The target was the acyl carrier protein from Actinomycetes.

Target sequence: MTTQPTDLDTLEKLVIQQIEEETGHQNVTLAGKLNELDMDSLTFSEVLMNLERQLGVGLDLVETFEINRDTSVADLLRAISAEL

Starting nanobody, numbered sequentially along its chain: QVQLQESGGGLVQPGGSLRLSCAASGDTSNILTMGWYRQAPGHQRELVAVKSVASPPLYTESVKGRFTISRDNARKMVYLQMNSLKPEDTAVYYCNALVGNRYGDSITFRNYWGQGTQVTVSS

The two are predicted to dock like this:
């Protein structure tokens, strides 16, 4: 059955789960900084693809998305949420 | 900047095959994923297939076993082989590329889209 998340809590859990799986980090939180989680370009693209599979929709993240030293898991969640 | 050009669309009977091609040009060094989306009249655009450099491709459920995505990284091409076509596959097919560019300590991600190519499956 295809998952159709309609609330933020479910999406948050999916995003955190995919980050932990792809990076190997544990106990990731919304405040976590993506650059401290070893989120390079390739890892980010894999997280995005896996979320697309689970959500059953494409994620084209508005227009752009930036990962700098201040970019958090919450920032990614907000960007993904805006696409849904 | 990345420009994407689709080709290979057309009219085909049910059960037929088509091969779509998409060429990327411009600043293509940092293309992370390439893929295909489609949009039928009155419907939202939906993912069809996407391929990263290393991982197995991702397909939407309705095309698994019938469609195959492949990439030629040297030529900056992505292809979609569409077999056993059905009327519900009728749509405009759009090429997509996700690009990640590093700038200092930052990485900026951007999606690029082609103009689309029409695929029509009807008798």
């Amino acid at each position: 059955m295809t998952t159709q998340p309609t609330d933020l809590d479910t999406l948050e859990k999916l995003v955190i789960q995919q980050i932990e799986e792809e990076t190997g980090h544990q106990n990731v939180t919304l405040a976590g900084k993506l650059n401290e989680l070893d989120m390079d370009s390739l890892t980010f693209s894999e997280v995005l693809m896996n979320l697309e599979r689970q959500l059953g929709v494409g994620l084209d993240l508005v227009e752009t998305f930036e990962i700098n030293r201040d970019t958090s898991v919450a920032d990614l969640l907000r960007a993904i949420s805006a696409e849904l | 900047q990345v420009q994407l050009q689709e080709s290979g669309g057309g009219l085909v009977q049910p059960g037929g095959s088509l091969r779509l091609s998409c060429a990327a040009s411009g600043d293509t060094s940092n293309i992370l994923t390439m893929g295909w989306y489609r949009q039928a009249p009155g419907h939202q655009r939906e993912l069809v297939a996407v391929k990263s450099v290393a991982s197995p491709p991702l397909y939407t459920e309705s095309v698994k076993g019938r469609f195959t995505i492949s990439r030629d990284n040297a030529r900056k091409m992505v292809y979609l082989q569409m077999n056993s076509l059905k009327p519900e596959d009728t749509a405009v097919y759009y090429c997509n590329a996700l690009v990640g560019n590093r700038y200092g300590d930052s990485i900026t991600f951007r999606n690029y889209w082609g103009q689309g190519t029409q695929v029509t499956v009807s008798s």

All structures and binding effects here were computed, and only experiments could confirm them.

The first design made two replacements in CDR3, S106D and T108I, and was predicted to be very harmful. The binder's Ser106 had hydrogen-bonded to the target's Glu66, while Thr108 had only grazed the target. No reliable complex emerged, perhaps because the new aspartate repelled that glutamate. The starting nanobody remained the current lead.

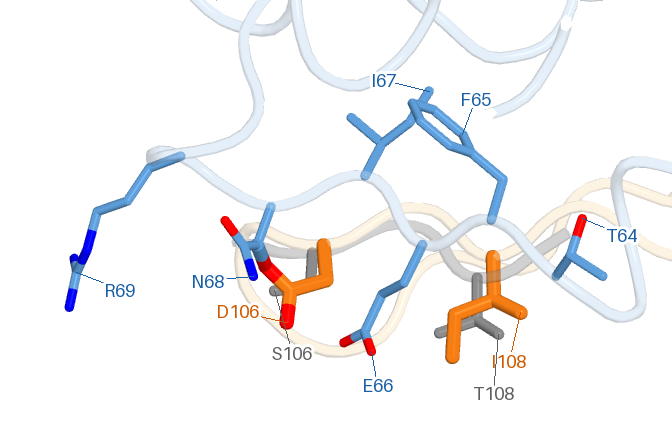
S106D and T108I near target Thr64, Glu66 and Asn68, with old side chains gray, new ones orange and target residues blue. Dashes in these pictures mark polar contacts in a single prediction; some don't hold up in repeat predictions, and the text doesn't count them.

Next came I107L and N111K, a pair predicted to be very helpful. Leu107 kept the backbone hydrogen bond to target Ile67 and added packing against Asp40. The binder's Asn111 had contacted target Asp60; lysine also reached Leu61, hydrogen-bonded to the backbone of Leu59 and formed a salt bridge with Glu52. A long, positive side chain plausibly suited this acidic patch, though either replacement could have contributed. Both were carried forward.

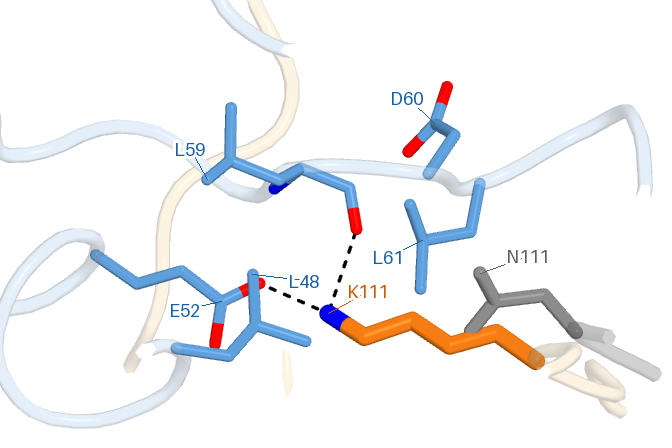
N111K beside target Glu52, Leu59, Asp60 and Leu61.

Adding L32F and F109Y was predicted to do great harm. In CDR1, Phe32 still touched target Ser41 but lost Ser45. Tyr109 kept the phenylalanine's packing against target Ser41, Phe44 and Ile67, and even gained a hydrogen bond to Ser41. Such modest shifts did not readily explain so large a setback.

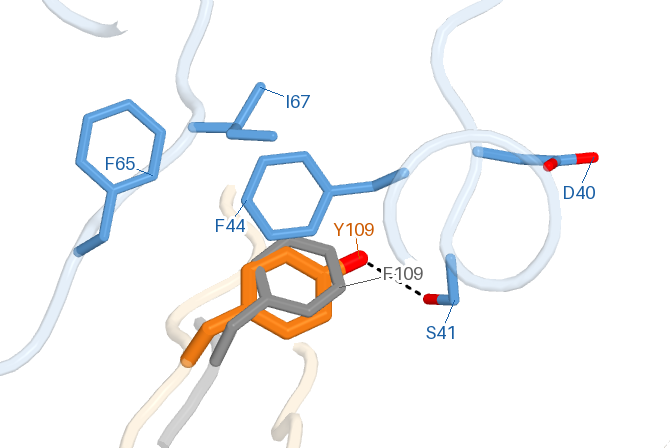
F109Y among target Ser41, Phe44 and Ile67.

L32S with K111Y was predicted to be strongly harmful. Ser32 traded leucine's packing for a hydrogen bond to target Ser45. Tyr111 made a backbone hydrogen bond with target Glu63 but gave up the salt bridge to Glu52, and some of the binder's framework contacts disappeared. Losing the positive charge may have been costly.

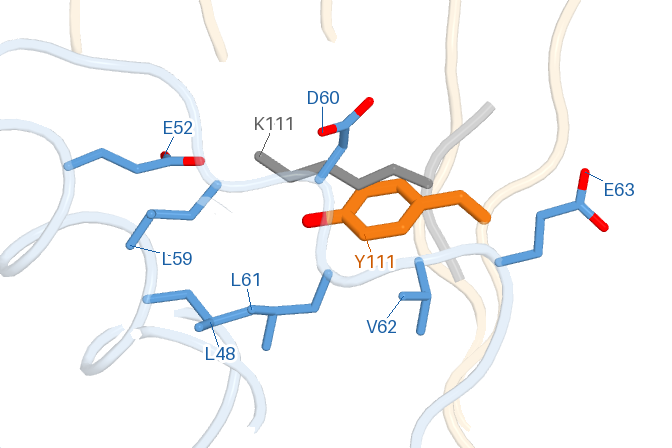
K111Y near target Glu52, Asp60 and Glu63.

For S55Y and L107K, the predicted effect was helpful. In CDR2, Tyr55 lay against target Glu46, to which the binder's Ser55 and Ser52 had previously hydrogen-bonded. Lys107 kept its backbone bond to target Ile67, packed against that residue and Asp40, and gained a hydrogen bond to Asn35. Its length and charge probably suited this acidic neighborhood, although the tyrosine's share could not be separated. This design became the current lead.

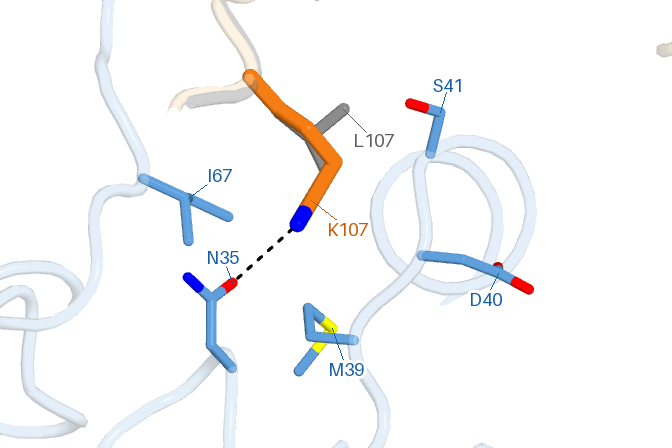
L107K beside target Asn35, Asp40 and Ile67.

The following design, L98F with F109G, was predicted to be severely harmful. The binder's Leu98 had rested on Ser45 and Leu48 of the target's helix, and its Phe109 had sat between that helix and a target strand. Glycine presumably left a hollow that a larger residue 98 could not fill, but there was no dependable structure to check.

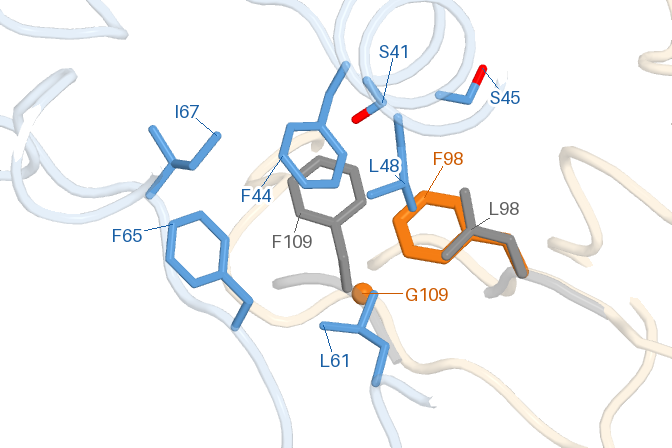
L98F and F109G laid onto the lead's pose, near target Phe44, Leu48 and Ile67.

L32S and S52V together were predicted to be very harmful, leaving the binding arrangement uncertain. Leu32 had packed against target Ser41, whereas the binder's Ser52 had only brushed target Leu42 and Glu46. Lost leucine packing, or a nonpolar branch beside the glutamate, could have been responsible.

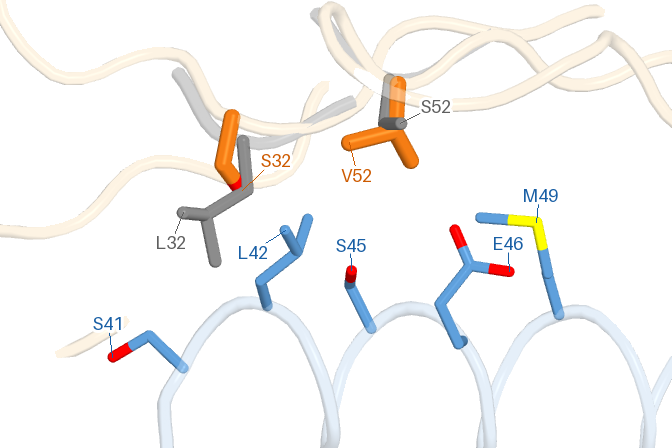
L32S and S52V laid onto the lead's pose, near target Ser41, Leu42 and Glu46.

K107I and K111N restored two starting residues, a change predicted to be highly harmful. The lysines had supplied the hydrogen bond to target Asn35 and the salt bridge to Glu52. Without them no convincing complex formed, suggesting that the binder's Tyr55 could not stand in for those interactions.

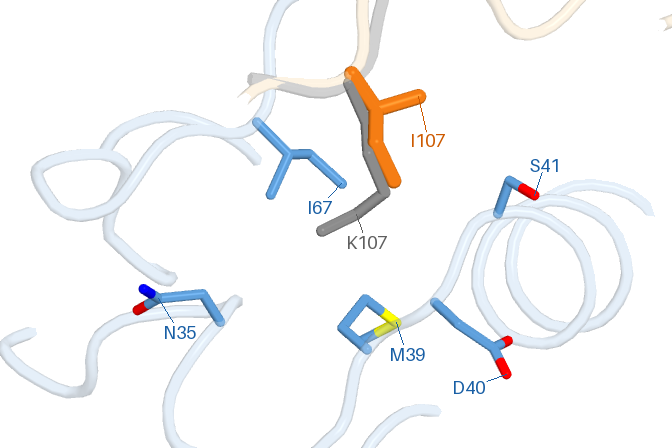
K107I near target Asn35, Asp40 and Ile67.

Large harm was predicted for L98Y with F109V. Valine removed the ring that had met target Phe44 and Ile67, while tyrosine put a bulky, polar-tipped group where leucine had met target Leu48. The nanobody could not be placed reliably, possibly because one site was underfilled and the other crowded.

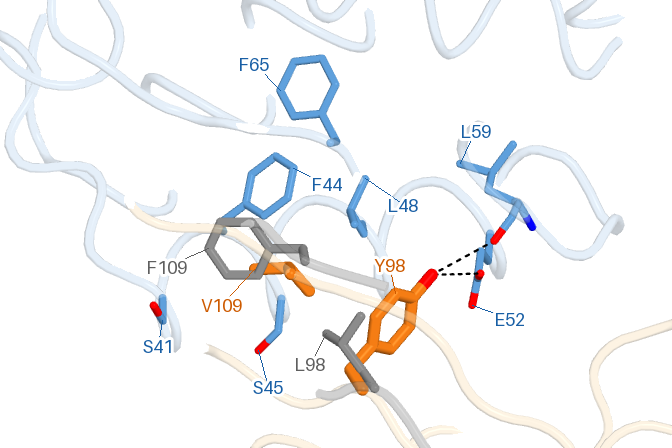
L98Y and F109V near target Phe44, Ser45 and Leu48.

Another design combined L32V and F109G and was predicted to be very harmful. Both original side chains had touched target Ser41, and Phe109 had also paired its backbone with target Phe65. No clear binding mode remained; glycine may have loosened that pairing as well as removing the ring.

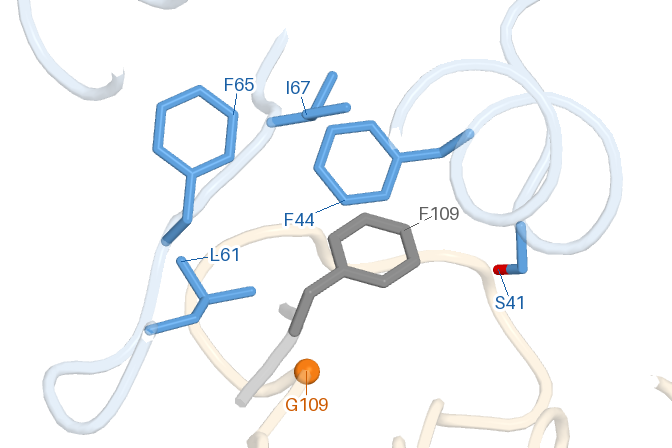
F109G laid onto the lead's pose, near target Ser41, Phe44 and Phe65.

In CDR2, L58G and Y59L were predicted to be strongly harmful. Leu58 had lain across target Met49, Asn50 and Arg53, while the binder's Tyr59 had scarcely reached that arginine. The modelled complex was unreliable, plausibly because glycine offered nothing to cover this stretch of helix.

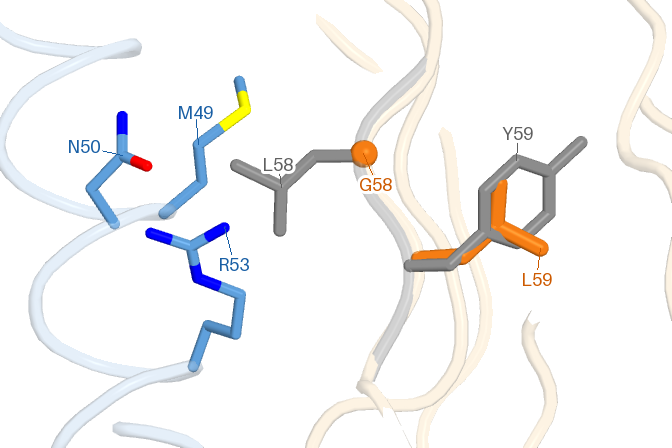
L58G and Y59L laid onto the lead's pose, near target Met49, Asn50 and Arg53.

With L32H and Y59E, the prediction was severe harm and no trustworthy structure. Histidine made the contact with target Ser41 more polar, and glutamate added negative charge against an already acidic partner. Since the binder's Tyr59 had hardly met the target, direct contacts explained little here.

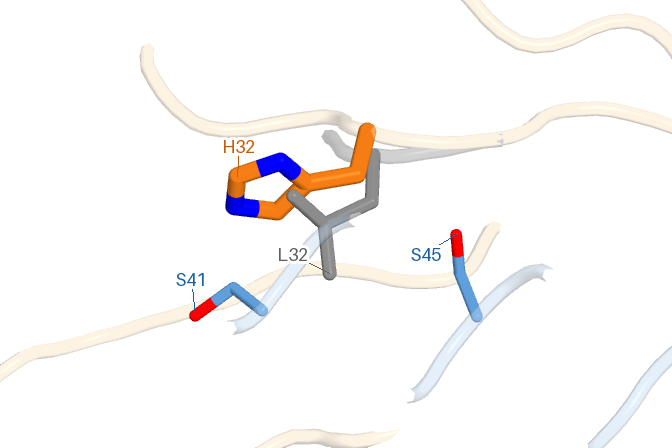
L32H laid onto the lead's pose, beside target Ser41 and Ser45.

L98R and R110N were predicted to be very harmful. Arginine brought a charge to where leucine had packed against target Leu48, and asparagine shortened a residue that had touched target Val62 and hydrogen-bonded to its backbone. No credible complex resulted, hinting that positive charge was useful only in particular places.

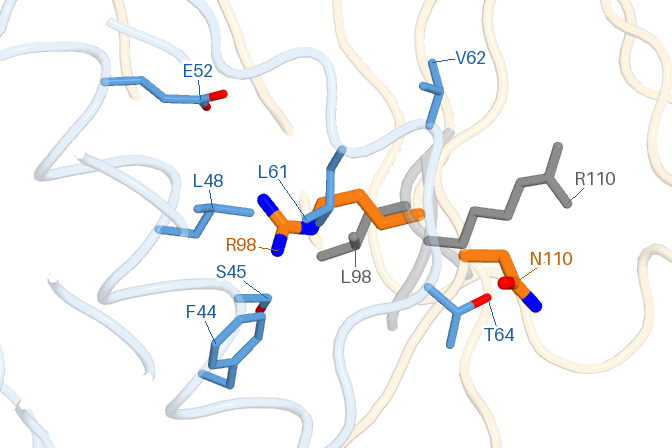
L98R and R110N laid onto the lead's pose, near target Ser45, Leu48 and Val62.

Then came L32F and Y55P, predicted to be greatly harmful. The old residues had packed against target Ser41 and Glu46, respectively, and the new contacts could not be established. Proline may have distorted CDR2, and phenylalanine may have fitted poorly against the helix.

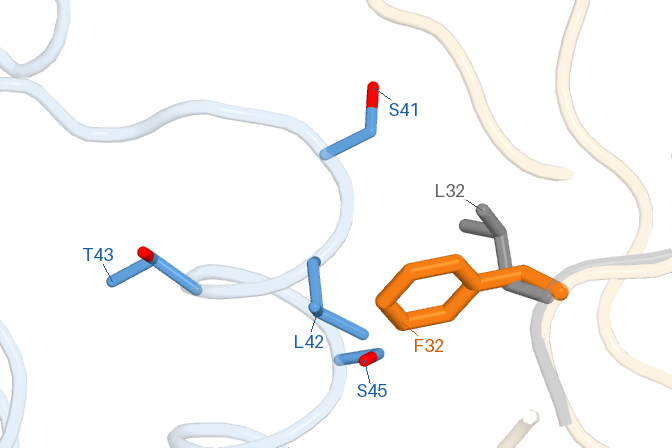
L32F laid onto the lead's pose, near target Ser41, Leu42 and Ser45.

Y55S with K107I was predicted to be harmful. Ser55 regained its hydrogen bond to target Glu46. Ile107 kept the backbone bond to target Ile67 and touched Ser41, but lost Asn35 and Asp40, while the binder's Arg110 let go of target Val62. The harm was milder than when K107I accompanied K111N, consistent with an important role for the retained Lys111.

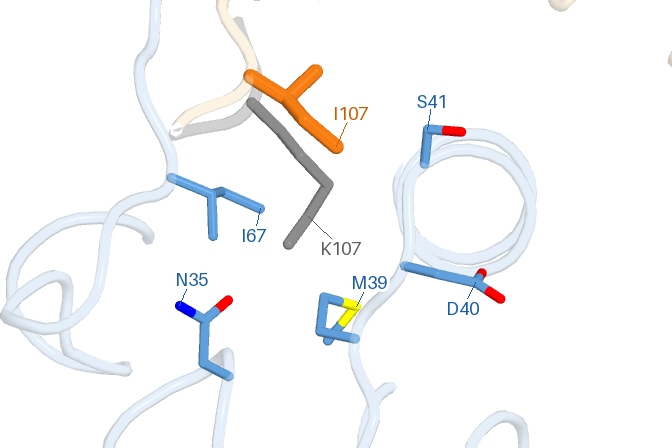
K107I beside target Asn35, Asp40, Ser41 and Ile67.

The replacements Y59V and S106A were predicted to be very harmful. Ser106 had touched target Asn68 and hydrogen-bonded to Glu66, and alanine lacked its hydroxyl. That loss might explain why no reliable complex appeared, although removing Tyr59 could also have unsettled the nanobody itself.

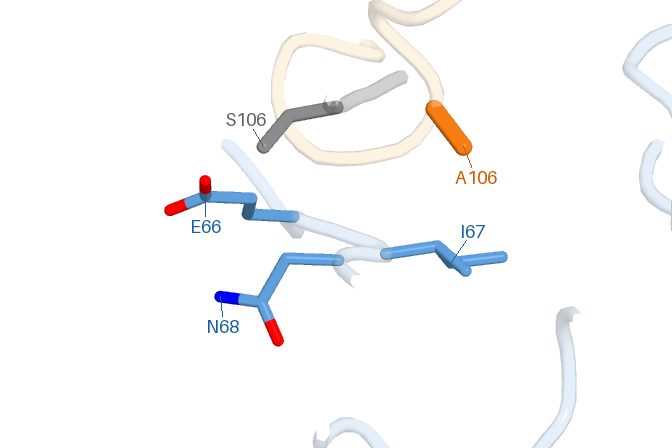
S106A laid onto the lead's pose, near target Glu66 and Asn68.

Pairing L32Q with F109S was predicted to do severe harm. Both put polar groups in place of hydrophobic side chains around target Ser41, and serine was probably too small to span Phe44 and Ile67 as the ring had. The binder's position was left unresolved.

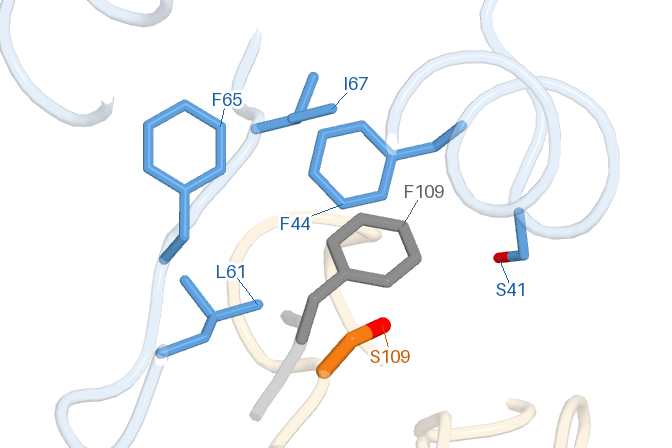
F109S laid onto the lead's pose, near target Ser41, Phe44 and Ile67.

Y55S and K107S were predicted to be harmful. The binder's Ser55 and Ser52 again hydrogen-bonded to target Glu46, but Ser107 kept only its backbone bond to target Ile67. The recovered bonds apparently did not make up for the lost tyrosine and lysine contacts.

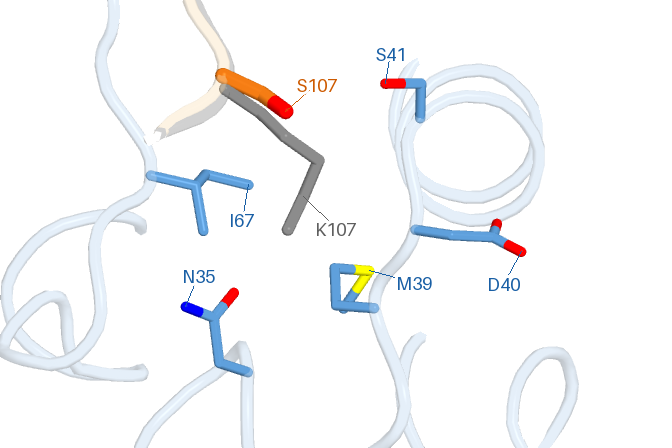
K107S near target Asn35, Asp40 and Ile67.

The best design overall therefore carried S55Y, I107K and N111K, a combination predicted to be very helpful relative to the start, with a confidently modelled interface.

Final sequence: QVQLQESGGGLVQPGGSLRLSCAASGDTSNILTMGWYRQAPGHQRELVAVKSVAYPPLYTESVKGRFTISRDNARKMVYLQMNSLKPEDTAVYYCNALVGNRYGDSKTFRKYWGQGTQVTVSS

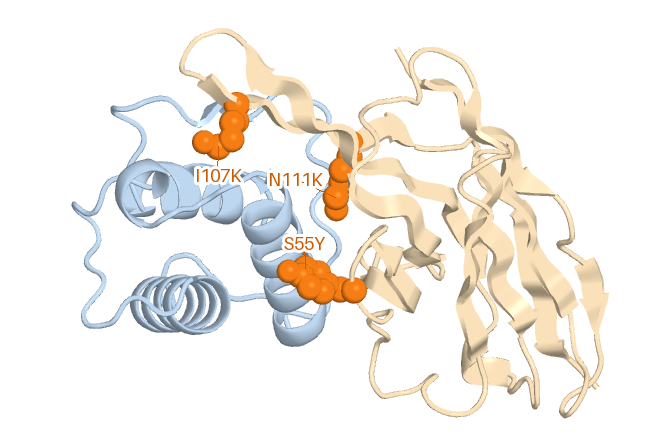
The final complex, with the target pale blue, the binder pale orange and side chains that differ from the start as orange spheres.

So what did this target want? The predictions favored a CDR3 whose backbone paired with target Phe65 and Ile67, with phenylalanine at binder position 109 between strand and helix. They favored lysine at 111, reaching target Glu52, and at 107, beside target Asn35 and Asp40. Around these, the preferred binder kept Ser106 for target Glu66 and Arg110 for target Val62. It covered the helix with leucines at 32, 58 and 98 and tyrosine at 55, while its framework Tyr37 held target Glu52 and its Arg45 and Trp113 held target Asp60.

The predictions disfavored designs that removed the lysines, shrank or hydroxylated Phe109, enlarged Leu98, or replaced Leu32, Leu58, Tyr59 or Ser106. Because replacements came in pairs, these single-position preferences remained inferences, but they pointed to closely fitting hydrophobic side chains on the helix and long, positive ones at the acidic edges.